Mutating a minibinder against a Kitasatospora PknH-like domain

A tryptophan on a strand near the N-terminus was the landmark of this site, lying at one side of a surface built from strands, helices and loops. The target was a PknH-like extracellular domain-containing protein from Kitasatospora, and the sequence used may be one domain of it.

Target sequence: MDSAANWQQQGYVSSFQTPAIQDSFTFADSADAQSAYRALLTAMDGCQDRSQTLQTNAKITADAKVTKTATSTDGTAYTRVWTGVAGISAPGPQTDHVYFVQRGSVLTVLQYGVPAGTDGDRSQTVSDDQAALAALSNGLDTPAAG

Starting minibinder, 76 residues: MKKYEDLTPEEKEKVDKLLEKYTEKQRKKIKKELEKYLPRVKNPKDLENAAIRAIVIVQSLGFFEFIYEVREKFIR

The predicted pose of the binder on its target:
């Protein structure tokens, strides 16, 4: 019975010069993919505390906030807003993004961080998060080259 | 356990190019994280992916490791 999940990871350097990780997990069927997706969403419930613990262990101010910022038919987006310290992490205010998309037997996770933007009248993260969920979902509909 | 120093000159050059914008202190941390992934590297693309993963994890203060911790739950 070789129905174990397959795992592929791709690293990117975006047009913003920001490194990102995308992981794709292919399961035996859609029920397994959905179960894994729900497990990741459940784990996100503890991620604010996890992030603050990482900060405390590094002896920096524990200011992380983890927020669900978007949902779609087949995906969920979160941000992690926190302050890093030069030399041990990305420096200064950061917004990390985590996107989960599950369609059929495939679960995709995209993760990256950017320096926090300036204040504005509209949330840059909300608009970007909806677009990222849509792009990831559309990528799962597109077959590999050939 | 494979170390950064065990990489070929071509492999080191590829990794070092990805790390050139980080401070020496950050590079040391990133290389240590990268060494965790080196046993699974089979080709130059795997090495590039491993280096980018190491950067992302160190820059996030380790936060982005969480999906690999949860992965064991969906094997069950």
């Amino acid at each position: 019975m070789d129905s174990a999940a397959n795992w592929q990871q791709q690293g990117y350097v975006s047009s913003f010069q920001t490194p990102a990780i995308q992981d794709s997990f292919t399961f035996a069927d859609s029920a397994d993919a959905q179960s894994a997706y729900r497990a990741l969403l459940t784990a996100m419930d503890g991620c604010q505390d996890r992030s603050q613990t990482l900060q405390t262990n590094a002896k920096i101010t524990a200011d992380a906030k983890v927020t669900k910022t978007a949902t779609s038919t087949d995906g969920t987006a979160y941000t992690r807003v926190w302050t890093g310290v030069a030399g041990i992490s990305a420096p200064g205010p950061q917004t990390d993004h985590v996107y989960f998309v599950q369609r059929g037997s495939v679960l995709t996770v995209l993760q990256y961080g950017v320096p926090a933007g300036t204040d504005g009248d509209r949330s840059q993260t909300v608009s970007d998060d909806q677009a990222a969920l849509a792009a990831l979902s559309n990528g799962l509909d597109t077959p590999a080259a050939g | 356990m494979k170390k950064y120093e065990d990489l070929t000159p071509e492999e080191k050059e590829k990794v070092d190019k990805l790390l050139e914008k980080y401070t020496e202190k950050q590079r040391k941390k990133i290389k240590k994280e990268l060494e965790k992934y080196l046993p699974r590297v089979k080709n130059p693309k795997d090495l590039e992916n491993a280096a980018i993963r190491a950067i992302v994890i160190v820059q996030s203060l380790g936060f982005f490791e969480f999906i690999y911790e949860v992965r064991e739950k969906f094997i069950r």

All structures and outcomes here were computed, and none was measured at the bench.

In the starting model, binder helix 4 laid F63, F64, F66, I67, V70 and F74 across the target's strands and helices, while its Y68 and R71 met that tryptophan, target W7. Binder helix 3 ran past target Q9 to Y12 and P19 to I21. Binder L61, in the loop between these helices, sat against target L54 and W82, and binder helix 2 reached the target loop around G87.

1. The first mutant combined K to P at position 21 with R to N at position 76, and it outperformed the start in silico. Binder K21, in a loop, had hydrogen bonded to the backbone of target Q17, whereas proline made no lasting contact. Position 76 had no regular partner before or after, and binder F74 lost target F25. These contacts did not explain the gain, and neither mutation was tested alone. Both were carried forward in the best design so far.

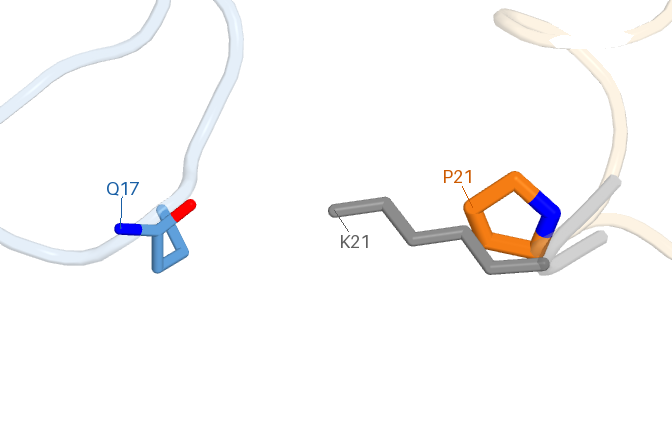
K to P at binder position 21 near target Q17, with the old side chain gray, the new one orange and the target blue. The close-ups each come from a single predicted structure, whose polar contacts are dashed; the description keeps to bonds found in a majority of the models.

2. Changing Q to V at position 59 gave a predicted loss and was dropped. Both residues, in helix 3, rested against target A90 and shared a backbone hydrogen bond with it, so the contacts offered no explanation. One possibility is that beta-branched valine suited the helix less well.

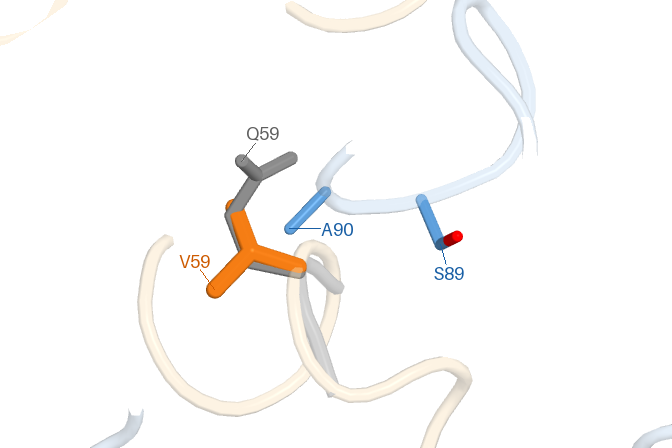
Q to V at binder position 59, with target S89 and A90.

3. With K to Y at position 25, the prediction stayed about level, and the mutation was not kept. This helix 2 position shifted its contact from target G87 to I88. Elsewhere, binder Y37 and R40 reached target W7 and binder T23 bonded to the target G87 backbone, while binder I67 lost target L40 and binder Y68 lost its hydrogen bond to target Q9. The changes may have offset each other.

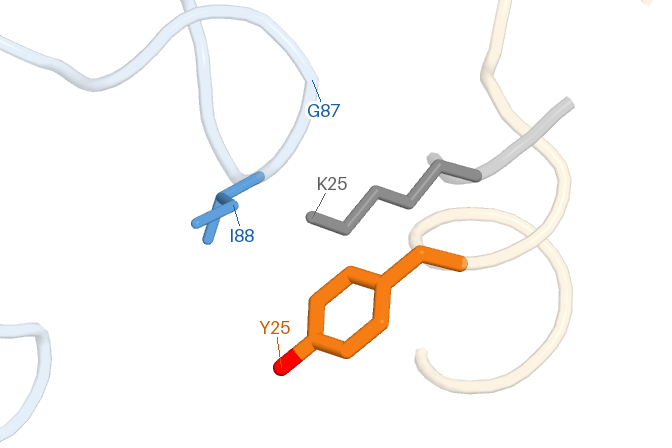
K to Y at binder position 25, with target G87 and I88.

4. Trimming K to A at position 25 made little difference in silico, so lysine stayed. Alanine only grazed target G87, where lysine had rested against it, which suggested that this contact contributed little.

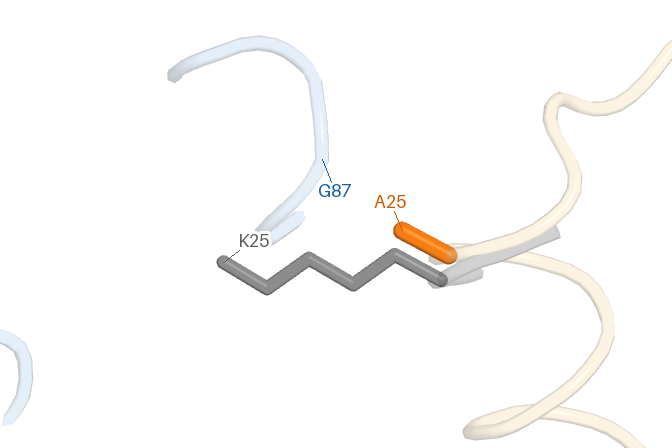
K to A at binder position 25, beside target G87.

5. The mutation Q to L at position 26 was predicted to destabilize the complex severely and was discarded. Glutamine, on helix 2, had lain against target G87, but the leucine mutant could not be placed reliably on the target. A purely hydrophobic side chain may have been a poor neighbour for the polar backbone of that target loop, though there was no dependable structure to check this against.

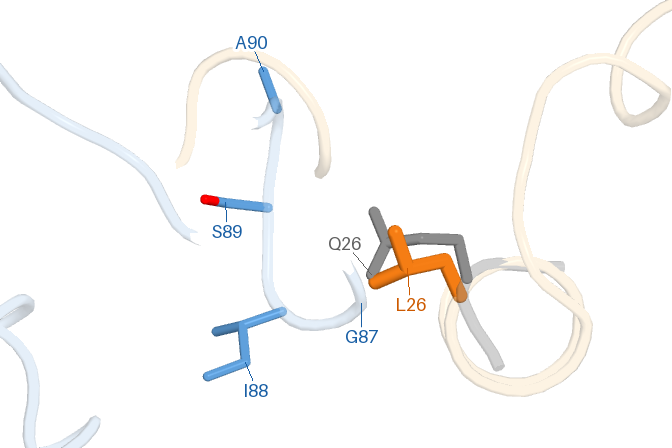
Q to L at binder position 26, with the mutant laid onto the earlier design's pose beside target G87 to A90.

6. Putting in Q to D at position 26 left the prediction essentially unchanged, and glutamine was retained. Aspartate made only glancing contact with target G87, I88 and S89. Taken with the leucine result, this hinted that polarity mattered more here than close packing.

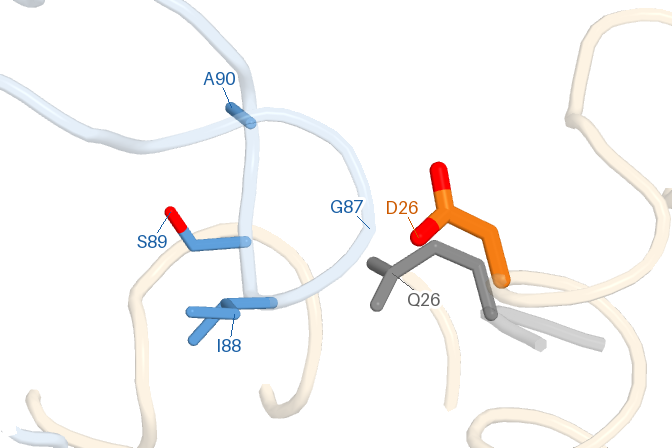
Q to D at binder position 26, with target G87, I88, S89 and A90.

7. The mutant with I to P at position 52 underperformed in silico and was set aside. Proline still touched target G11, as isoleucine had, but its helix 3 neighbours shifted. Binder N49 lost target Q10 and its hydrogen bond to the target G11 backbone, and binder V56 lost target A20. New contacts with target Q9 and Q111 did not compensate. Proline lacks a backbone amide hydrogen and may have distorted the helix.

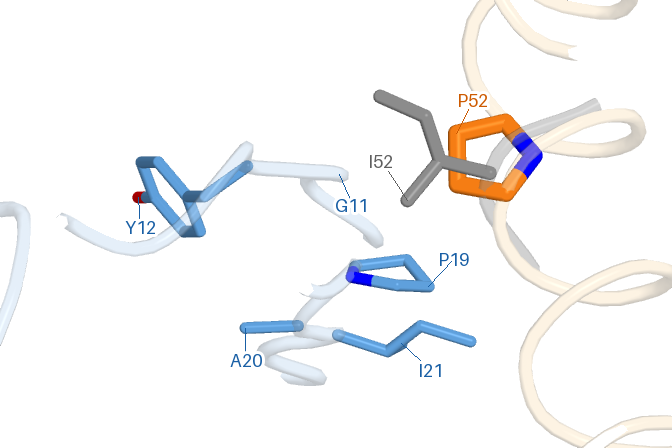
I to P at binder position 52, with target G11, Y12 and P19 to I21.

8. Pairing G to E at position 62 with I to F at position 75 brought a large predicted loss, and neither was kept. Binder G62 had lightly brushed target R50 and L54, and binder I75 had no consistent partner. The mutant had no trustworthy binding arrangement. Glycine may have allowed a backbone turn needed just before helix 4, but this pair could not show which mutation was responsible.

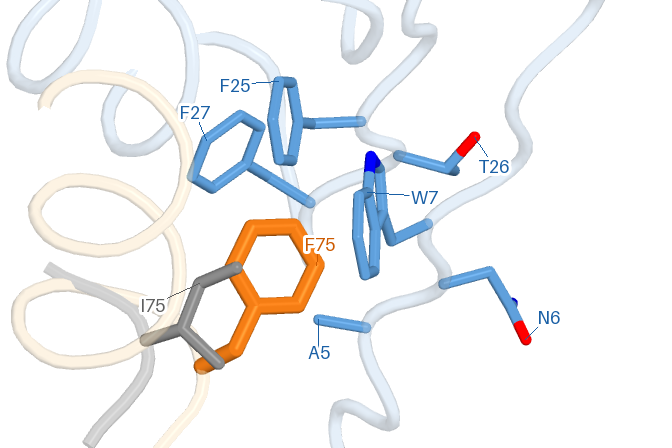
I to F at binder position 75, with target A5 to W7 and F25 to F27.

9. Swapping F to E at position 66 was predicted to destabilize the complex greatly, so phenylalanine stayed. Its ring, on helix 4, had nestled among target A43, M44, C47, R50 and F100. With glutamate, the binder's placement became uncertain. The likely cause was putting a charge into a mostly hydrophobic patch, even with target R50 nearby as a possible partner.

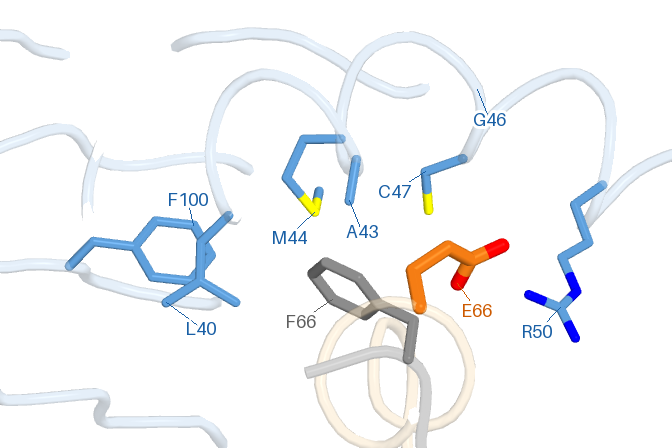
F to E at binder position 66, with target A43, M44, C47, R50 and F100.

10. A mutant carrying T to Y at position 23 and I to W at position 67 underperformed badly in silico and was dropped. Binder T23, in a loop, had no persistent contact, while binder I67 had fitted against target L40, V109 and Q111. No reliable complex emerged for the mutant. Tryptophan may have been too bulky for that space, although its effect was not separated from the tyrosine's.

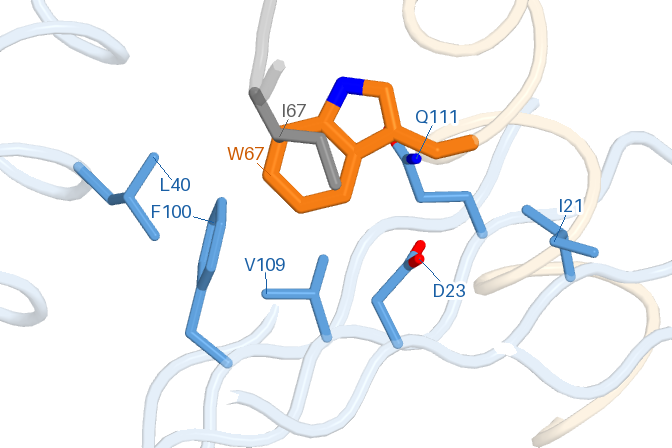
I to W at binder position 67, with the mutant laid onto the earlier design's pose near target L40, V109 and Q111.

11. Changing R to L at position 71 produced a predicted gain. Arginine, on helix 4, had lain along target W7 and F25. Leucine gave up W7, kept F25 and added target A36, L40 and L107, while binder F74 picked up target S35. A compact nonpolar side chain seemed to suit this hydrophobic cluster better than a long charged one. This mutant became the best design so far.

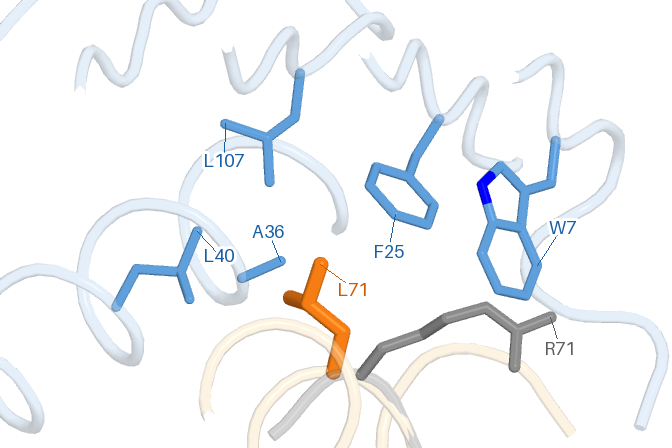
R to L at binder position 71, with target W7, F25, A36, L40 and L107.

12. The mutation V to E at position 70 was predicted to stabilize the complex and joined the best design so far. Valine had touched target A39 and L40, whereas glutamate leaned on target A43. Over on helix 3, binder R53 gained a hydrogen bond to target Q9 and a salt bridge to target D23, which binder L71 now also touched. Binder F66 lost target A43 and M44, and binder I67 lost target L40. Since glutamate formed no salt bridge with the target itself, the benefit may have come from this wider rearrangement.

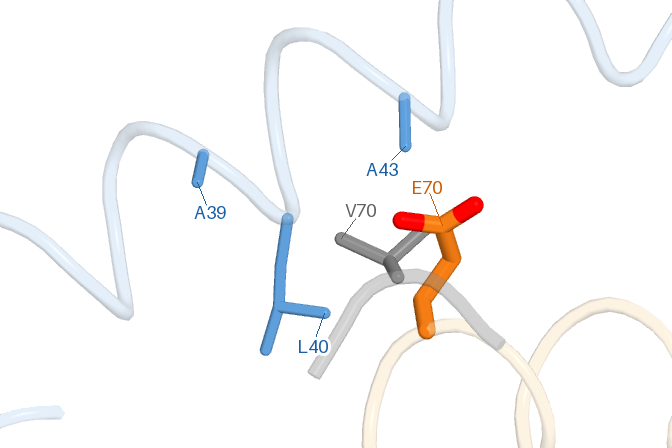
V to E at binder position 70, with target A39, L40 and A43.

13. Together, Y to L at position 22 and I to F at position 75 gave a predicted loss and were not kept. Binder Y22 had skimmed target P19, and leucine had no regular contact. Binder I75 by now lay against target W7 and F25, while phenylalanine met target M1, F25 and F27. Binder R53 lost its hydrogen bond to target Q9 and its salt bridge to target D23, a plausible cost that could not be assigned to either mutation.

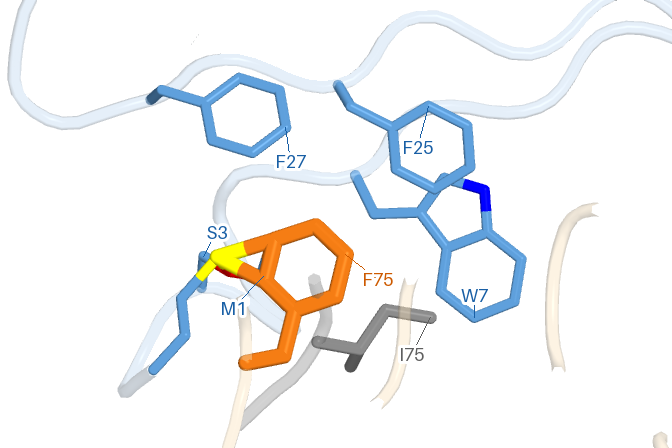
I to F at binder position 75, with target M1, S3, W7, F25 and F27.

14. The mutant with Q to E at position 59 roughly tied with the best design so far in silico and was not adopted. Glutamate preserved both the packing and the backbone hydrogen bond with target A90. A bond between backbones needs no particular side chain, which probably helped the added charge pass unnoticed.

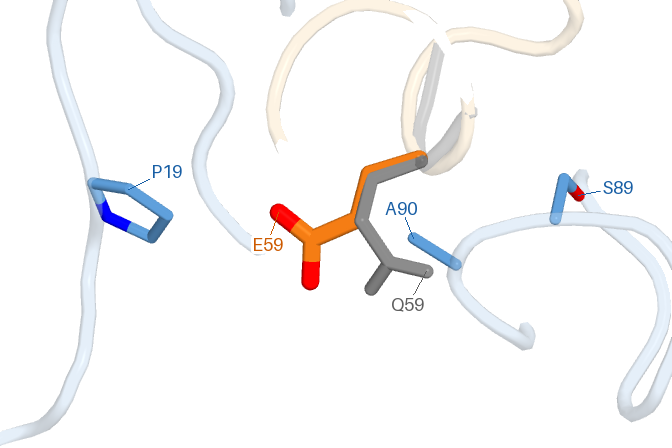
Q to E at binder position 59, with target P19, S89 and A90.

15. Going from L to Y at position 71 yielded no clear predicted gain or loss, so leucine stayed. Tyrosine kept leucine's contacts with target D23, F25, L40 and V109 and added hydrogen bonds to target D23 and Q111. Those bonds may only have repaid the cost of taking the hydroxyl out of water.

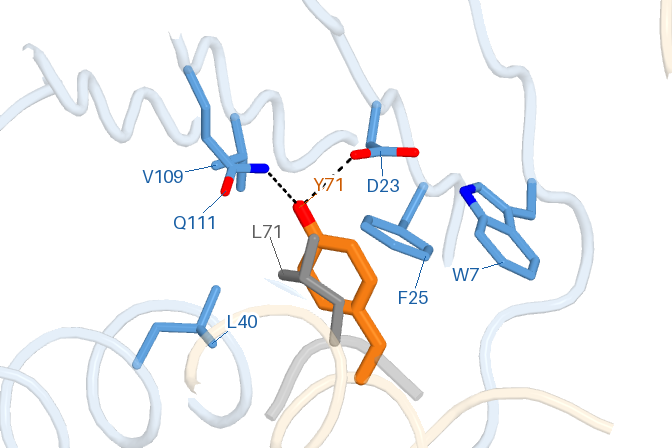
L to Y at binder position 71, with target D23, F25, L40, V109 and Q111.

16. Changing S to M at position 60 caused a large predicted loss and was rejected. At the end of helix 3, methionine kept serine's backbone hydrogen bond to target R80 and reached target D96 and Y112. However, binder L61 lost target A58, and binder R53 lost its polar links to target Q9 and D23, with binder Y68 bonding to that aspartate instead. The longer side chain may have wedged the binder out of position.

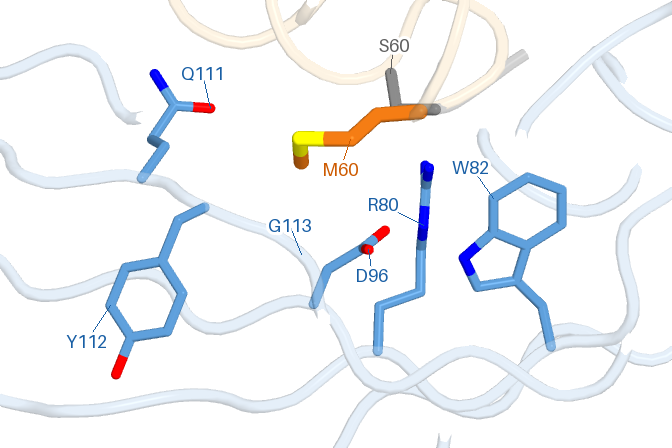
S to M at binder position 60, with target R80, W82, D96 and Y112.

17. The combination of I to L at position 55 and Q to K at position 59 was about neutral in silico and was not carried forward. Leucine touched target P19 as isoleucine had, and lysine also reached P19 while keeping the backbone bond to target A90. Binder K25 lost target G87 and binder Q26 lost its bond to the target S89 backbone, with no evident net cost.

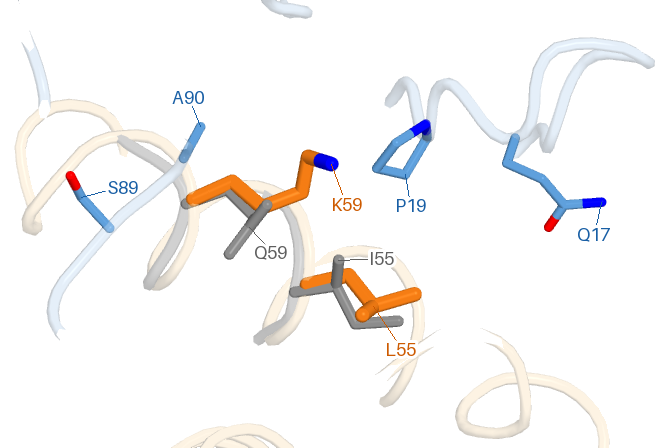
I to L at binder position 55 and Q to K at position 59, with target Q17, P19, S89 and A90.

18. With K to W at position 73 and I to Q at position 75, the mutant underperformed heavily in silico and was discarded. Binder K73 had only skirted target M1 and S3, and tryptophan settled against target A4 and F25. Glutamine lost isoleucine's hold on target W7 and F25. Binder R40 also left target W7, and binder R53 lost its bonds to target Q9 and D23. Either the added bulk or the lost hydrophobic contact could have been responsible.

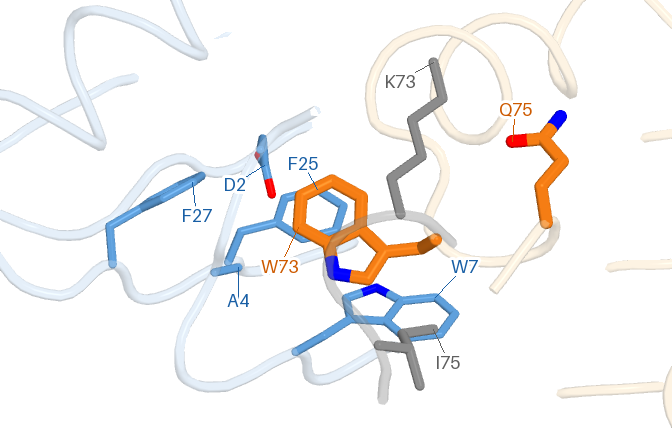
K to W at binder position 73 and I to Q at position 75, with the old binder laid onto the new pose near target A4, W7 and F25.

19. Reversing the charge with K to E at position 25 left the prediction much the same, and lysine was kept. Both side chains rested on target G87. Binder F66 regained target A43 while binder F63 lost target S51. Charge appeared to matter little at this position.

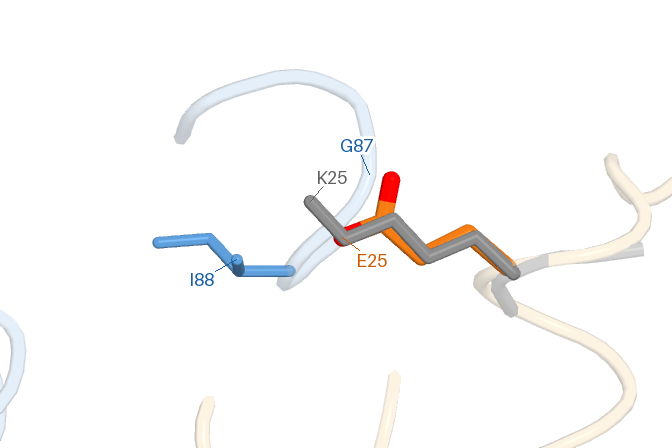
K to E at binder position 25, with target G87 and I88.

The best design overall was mutant 12, which far outperformed the start in silico and had a confidently predicted interface. It carried K to P at position 21, V to E at position 70, R to L at position 71 and R to N at position 76.

Final sequence: MKKYEDLTPEEKEKVDKLLEPYTEKQRKKIKKELEKYLPRVKNPKDLENAAIRAIVIVQSLGFFEFIYEELEKFIN

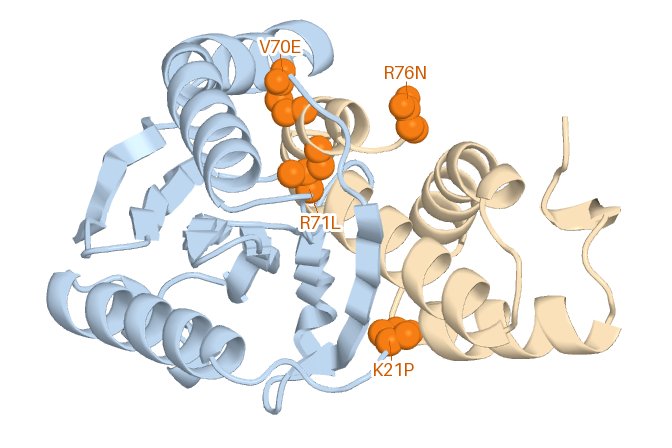
The whole final complex, with the target pale blue, the binder pale orange and the side chains that differ from the start as orange spheres.

For this target, the predictions favored a hydrophobic face along binder helix 4 and its flanking loops. Binder L61 lay against target L54 and W82, binder F63 and F66 around target C47, and binder F64 and I67 on the strand bearing target Q111. Binder L71, F74 and I75 covered the region around target F25. Single mutations supported phenylalanine over a charged residue at position 66, and leucine or tyrosine over arginine at 71. The case for positions 61, 63, 64 and 74 rested on contacts alone, since they were never mutated.

Around that face, the predictions favored glutamate over valine at binder position 70, a small residue at 60 and a polar one at 26. The links from binder R53 to target Q9 and D23 looked worth preserving, as they appeared with a predicted gain and vanished in each later loss, though R53 itself was never changed. Binder position 25 accepted varied side chains, and 59 accepted glutamine, glutamate or, in a double mutant, lysine.

The changes to avoid in the binder were proline at position 52, valine at 59, leucine at 26, methionine at 60 and glutamate at 66. Replacing G62 or I75, or placing tryptophan at 67 or 73, also looked risky, although that evidence came only from paired mutations. Extra contacts at a mutated position were no guarantee of a predicted gain, especially when contacts elsewhere on the interface were lost.